A nanobody against LptC from a Rhodothermaceae bacterium

The starting design was a nanobody that lay across several strands and neighbouring loops of the periplasmic LPS export protein LptC, using framework residues as well as its CDRs. Every structure and binding effect described here was predicted by computation, not measured.

Target sequence, possibly a single domain: MISQADSDLDESLPRLRISADHVQWVGESDTTIQHLQGLEKKVEVVIHDSTGAFSALLKADHVIYYKDEEYFIAEGGVLIETDDDRTLATERIGWWERDQLLRTDEFVHITTPEEIVSGMGLEATEDLSTYQIGRFRAEIMIDQ

Starting design: EVQLVESGGGLVQAGGSLRLSCVASGITLEGALLAWYRQPPGNERDWVATIKGKLTDYADSVKGRFTVSRDNAKNTLYLQMNSLEPEDTATYYCWDIRNDIWGQGTLVTVSS

This is the structural model for those sequences.
């Protein structure tokens, strides 16, 4: 089920197409927090690159969007799959959409065509072209 | 509709071996991204091993002792556990990561 709020998200987030079974709004006029819920199927976020081509698909039980911060939290069986056969699986991940940055302190599984790597903590680009597993310092960089 | 069912757990003495099975229905395991996890009594689930195609990875605590494999004809994931230690006592679960489906688990008890 896709709600009208998903349509509004599409307009303010042109790189994304979001589907969810249920959408709840929290807060009033000045701060908008949206809770997107997957009841029968997971929340799906389709991510496109700057040319409009498919880049990645994110699935989770629950996605929280902090509109003013341009920040997402995805939680509950989080899976990210890219167009070039890279995957990230974890229980909870933060996503700064403006910076195209993913970060979590949880246990992660990353697969590429060449390797499988698992461990605690991650910083990565949305497309998983660069990633670093492990507990991070404040200056950990994501490759551009 | 997708189901995973583990079996093969039981009581074994330290130093012994067991092979766990995870039989899938509703999906084909060939090409799937699959993991074994275990939950020791009173603790959180811990990662054990992951397999995708020919690629495998293992937690440090089980490397060299455990082997994950898949039999595509039987649609079954295996975990061969050798040189078992009491610290391996846990309920073992298989997980289809892409579908986010867990089995119900099989108990392994390793006595000293």

Numbering runs sequentially along each chain and follows no antibody scheme. In the binder's framework, Y37 hydrogen-bonded to target H109, and W47 covered target F107, H109 and S118. From CDR1, L33 met target T111. In CDR2, T50, L55 and D57 gathered around target I116, while K52 paired with target D85. From CDR3, R98 and D100 formed salt bridges with target E81 and K42. Each trial placed replacements in the template, the best design up to that point.

Trial 1 made K52R, at the lysine paired with target D85. Applied to the template, it was predicted to be about neutral for binding. The arginine kept the salt bridge and added a hydrogen bond to target T111, so either cation appeared to serve. The template kept its lysine.

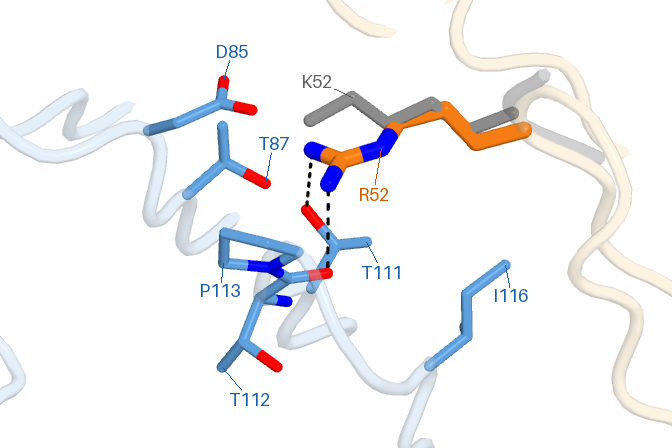
K52R near target D85 and T111, with the old side chain gray, the new one orange and target residues blue. Here and below, any dashes link polar atoms that lie close in one sampled model; the description keeps to bonds found in a majority of the models.

Trial 2 made R98V/D100R. R98 had lain against target L79 and paired with E81, and D100 had paired with target K42 while sitting near the like charge of D61. The variant's predicted affinity came out far behind the template's, and no reliable binding mode emerged. An arginine facing K42 could be repulsive, but the two replacements were not separated.

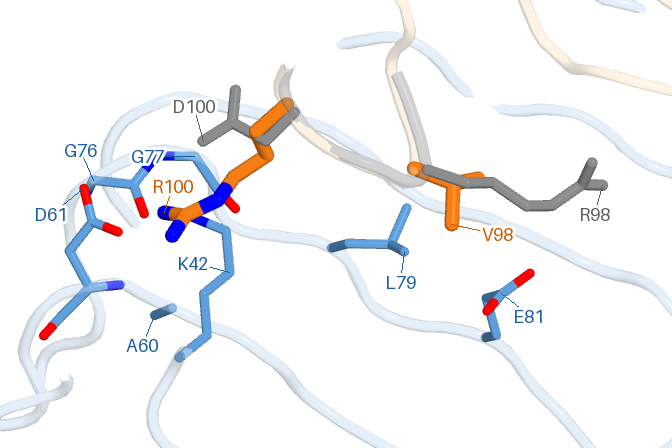
R98V/D100R laid onto the template's pose, near target K42, D61, L79 and E81.

Trial 3 made D57V/D100E, changing the aspartates that touched target I116 and K42. Binding was expected to fall sharply relative to the template, and the complex could not be placed with confidence. Glutamate preserves the charge, so its extra length, the valine at 57, or both may have been responsible.

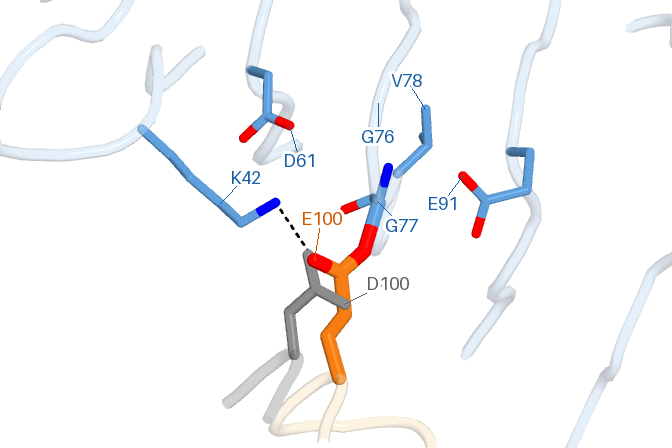
D100E near target K42, D61 and G77.

Trial 4 made L33P/W95S, where the leucine rested on target T111 and the tryptophan grazed target H109. The pair was predicted to disfavor binding strongly, and left the docking uncertain. Proline restricts the backbone and serine removes a large ring, so either might have disturbed the nanobody's own binding surface.

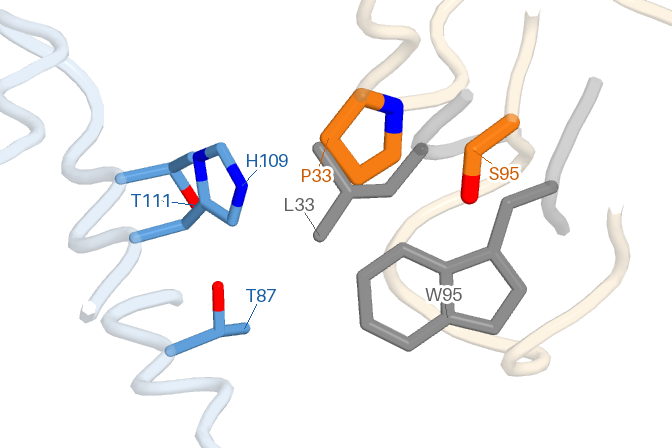
L33P/W95S near target T87, H109 and T111.

Trial 5 made L55V/D100Y. L55 had lain along target E114, E115 and I116, and D100 held the salt bridge to target K42. Set against the template, the computed affinity fell far behind, with no dependable pose. Valine has less reach and tyrosine lacks the charge, but this pair alone could not show which mattered.

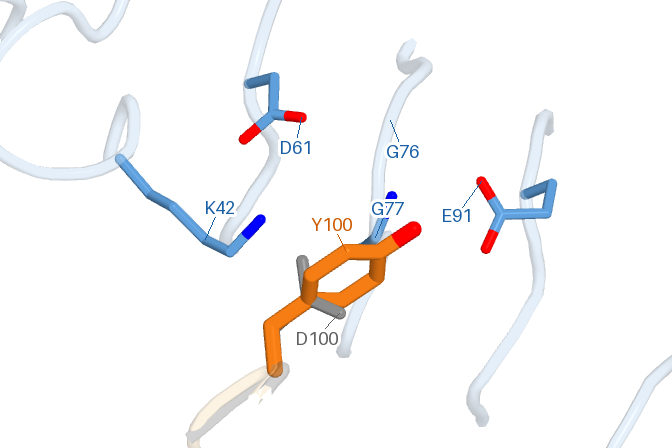
D100Y laid onto the template's pose, near target K42, D61 and G77.

Trial 6 made D100Y by itself, again at the partner of target K42. Binding was expected to decrease greatly, and the placement was again unreliable. This replacement was therefore enough to account for the previous result, leaving L55V unjudged. A bulky neutral ring probably could not stand in for a small acid beside the lysine.

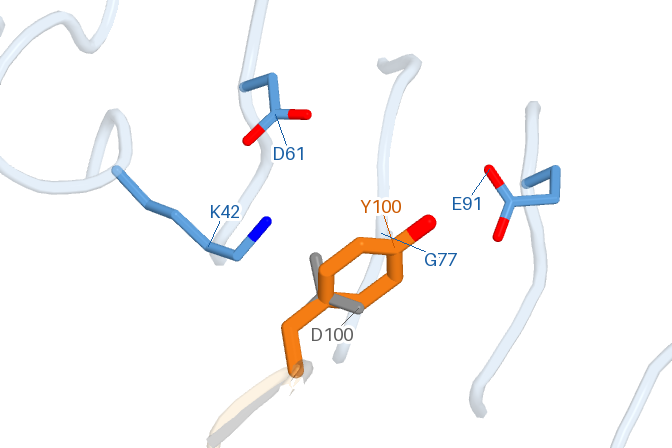
D100Y laid onto the template's pose, near target K42, D61, G77 and E91.

Trial 7 made L55F, at the leucine along target E114, E115 and I116. In the prediction it left binding essentially unchanged. The ring touched target E114 and I116 but no longer E115, suggesting room for a larger hydrophobic group without any reward for it. The template stayed as it was.

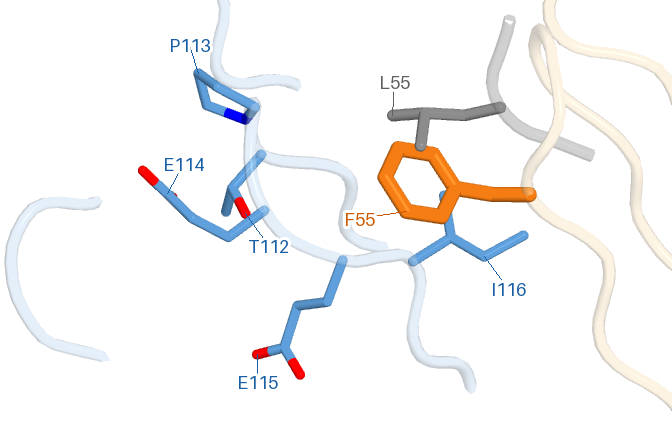
L55F beside target E114, E115 and I116.

Trial 8 made L55F/D57T, changing that leucine and the aspartate against target I116. The variant's predicted affinity came out ahead, and it became the template. F55 sat as in the previous trial, T57 kept the contact with I116, and binder T50 gained a hydrogen bond to target S118. Since L55F alone had been neutral, the gain pointed to D57T, at least alongside F55. Threonine plausibly suited the hydrophobic I116 better than a carboxylate, which is costly to strip of water.

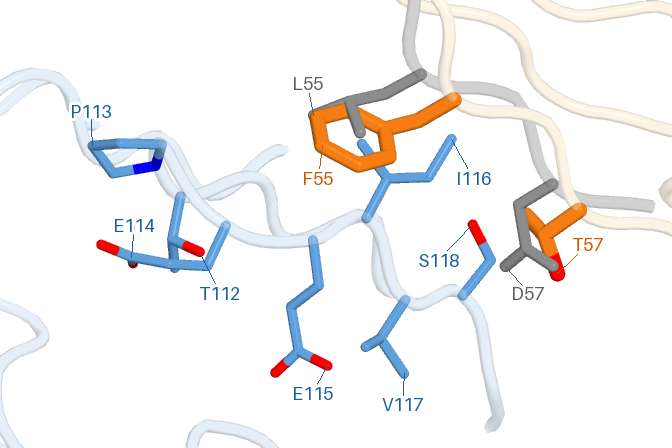
L55F/D57T beside target E114, E115, I116 and S118.

Trial 9 made L33F/I97F, whose original side chains rested on target T111 and H109. Binding was expected to drop far below that of the template, and no trustworthy arrangement was found. The rings may have crowded the contact with the target's strands, though neither was tried alone.

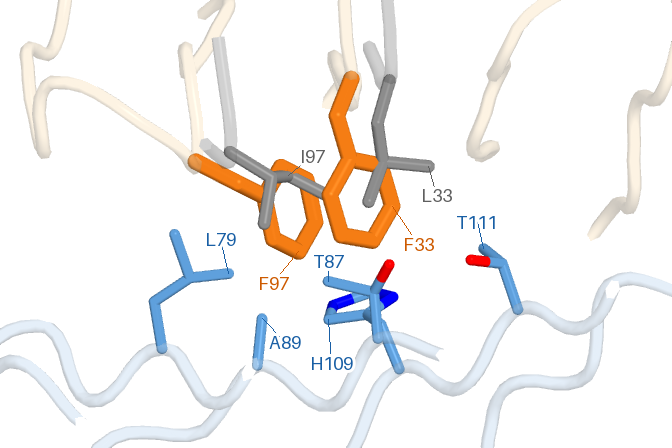
L33F/I97F near target L79, T87, H109 and T111.

Trial 10 made F55M/R98V. F55 had touched target E114 and I116, and R98 had paired with target E81. Together the replacements were predicted to favor binding, and both entered the template. M55 lay against target E115 and I116, and V98 against target L79. The salt bridge to E81 was gone, as was the one between binder K52 and target D85. A better hydrophobic fit may have outweighed those losses, although the credit could not be divided. The result also made D100R the likelier cause of the loss in trial 2.

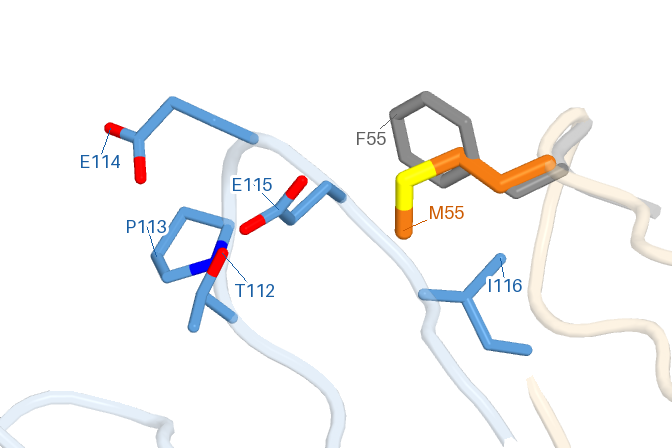
F55M beside target E114, E115 and I116.

Trial 11 made L33I, at the leucine on target T111. Its computed affinity came out ahead of the template's, and it was carried forward. The isoleucine reached target T87 as well as T111, and binder K52 regained its salt bridge to target D85, while binder T50 lost hydrogen bonds to target H109 and S118. Branching closer to the backbone probably fitted the pair of threonines better without adding volume.

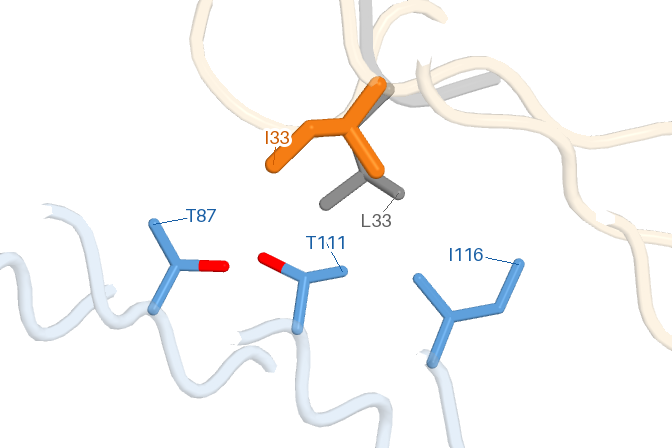
L33I near target T87, T111 and I116.

Trial 12 made D100I, at the aspartate still paired with target K42. Binding was expected to decrease steeply relative to the template, and the modelled complex was too uncertain to read. Isoleucine offers the lysine no countercharge, so losing the salt bridge was again a likely cause.

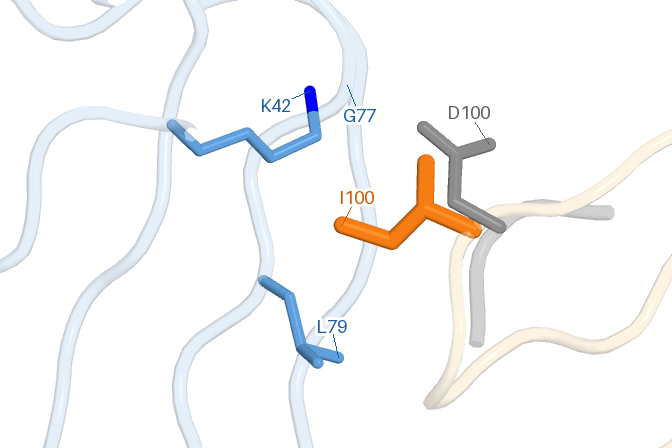
D100I near target K42, G77 and L79.

Trial 13 made M55K/I97V. M55 by then spanned target E114, E115 and I116, and I97 rested on target H109. The pair was predicted to disfavor binding heavily. K55 touched target E115 and I116 but formed no salt bridge with the nearby glutamates, and V97 left H109 and only brushed target L79 and A89. An unpaired charge, thinner cover over H109, or both could explain the loss.

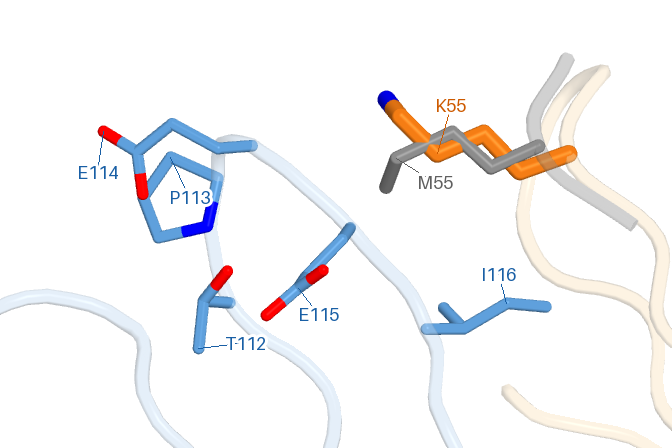
M55K beside target E114, E115 and I116.

Trial 14 made V98F, at the valine against target L79. Its predicted affinity came out far behind the template's. The ring touched target L79 and T87, and binder K52 gained a hydrogen bond to target T111, but binder D100 no longer lay closely against target K42. The added bulk may have shifted CDR3 enough to weaken that contact.

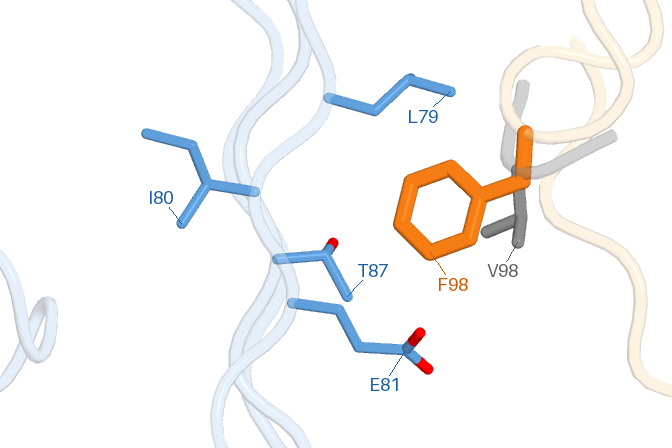
V98F near target L79, E81 and T87.

Trial 15 made K52S/M55W. K52 had paired with target D85 and touched T111, while M55 lay along target E114 to I116. Binding was expected to be far weaker than the template's, and no convincing pose was obtained. Serine cannot form the salt bridge and tryptophan may have been too large, but their effects were not separated.

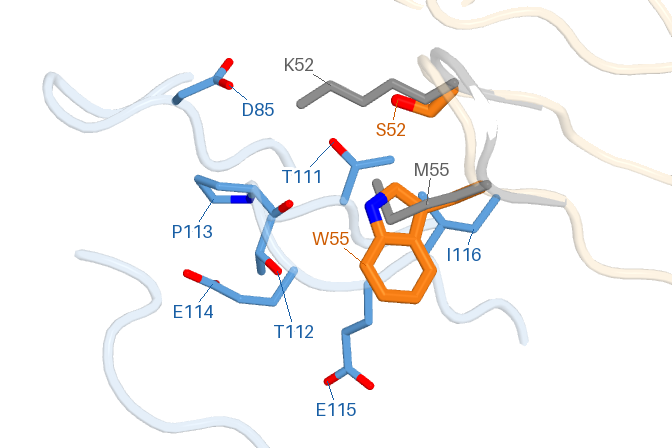
K52S/M55W laid onto the template's pose, near target D85, T111, E114 and I116.

Trial 16 made M55L, restoring the starting residue along target E114, E115 and I116. Applied to the template, it was predicted to disfavor binding. Leucine kept target E115 and I116 but lost E114, and binder K52 came into contact with I116. Methionine's flexible, unbranched chain may have followed this surface better. The contacts explained this only partly, since M55 had also missed E114 in trial 10.

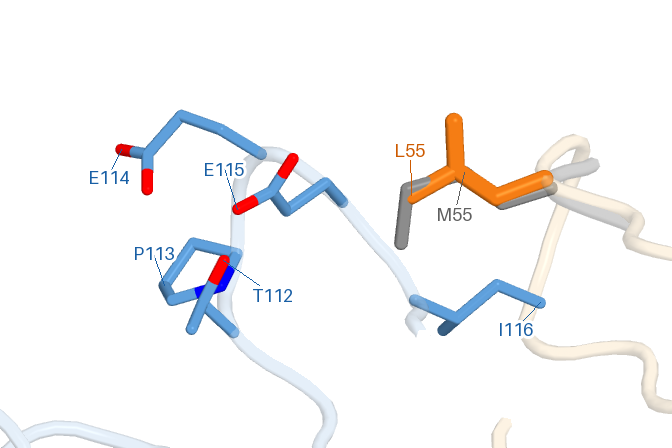
M55L beside target E114, E115 and I116.

Trial 17 made D100T, again at the partner of target K42. The computed affinity trailed the template's by a wide margin. Threonine lost K42 and only skimmed target G77, although binder T50 recovered its hydrogen bond to target S118. Even a small polar residue fell short, which pointed to a need for the charge itself.

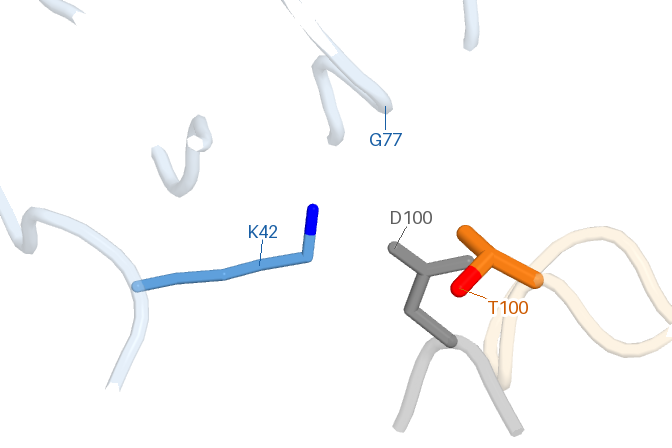
D100T near target K42 and G77.

Trial 18 made V98Y, at the valine on target L79. Binding was expected to decrease relative to the template. Tyrosine touched target L79 and E81 and hydrogen-bonded to E81. That bond may explain why it cost less than phenylalanine, but both rings apparently fitted less well than the compact valine.

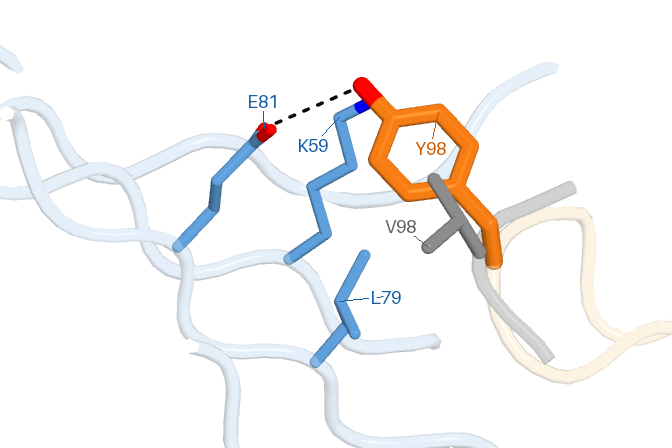
V98Y near target K59, L79 and E81.

The best design overall was the template from trial 11, which differed from the start by L33I/L55M/D57T/R98V. It was predicted to bind far better than the starting design, and its interface was modelled with confidence.

Final design: EVQLVESGGGLVQAGGSLRLSCVASGITLEGAILAWYRQPPGNERDWVATIKGKMTTYADSVKGRFTVSRDNAKNTLYLQMNSLEPEDTATYYCWDIVNDIWGQGTLVTVSS

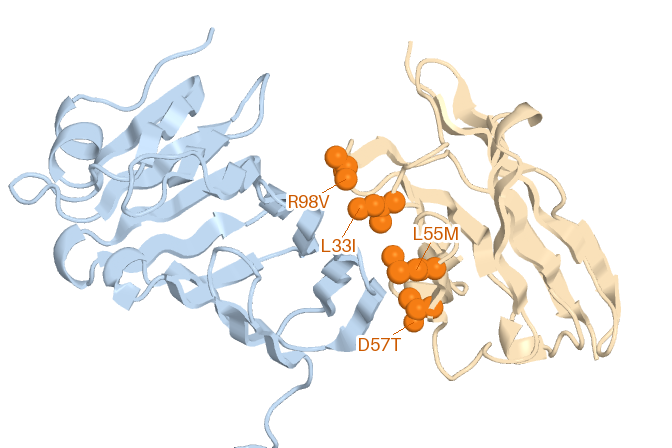
The whole final complex, with the target pale blue, the binder pale orange and the side chains that differ from the start as orange spheres.

The predictions favored a largely hydrophobic binder surface flanked by well-placed charges. The clearest preference was for aspartate at binder position 100, opposite target K42. Tyrosine, isoleucine and threonine each caused a large predicted loss alone, and glutamate and arginine appeared only in pairs that fared as poorly. Opposite target D85, lysine and arginine served about equally at 52. A salt bridge to target E81 was dispensable.

Between the charges, the predictions favored modest, uncharged side chains: isoleucine at 33 against target T87 and T111, methionine at 55 along target E114 to I116, threonine at 57 against target I116, and valine at 98 against target L79. Binder Y37, W47, W95 and I97 surrounded target H109, with W47 also covering target F107 and S118, and binder T50 touched target I116. These are reasonable to keep, though Y37, W47 and T50 were never varied, and W95 and I97 changed only in pairs.

The predictions argued most directly against removing the acid at 100 or placing an aromatic ring at 98. Proline or phenylalanine at 33, serine at 52, and lysine or tryptophan at 55 deserve caution on the weaker evidence of paired replacements. Extra hydrogen bonds did not reliably improve predicted binding, and the fit of each side chain appeared to matter more.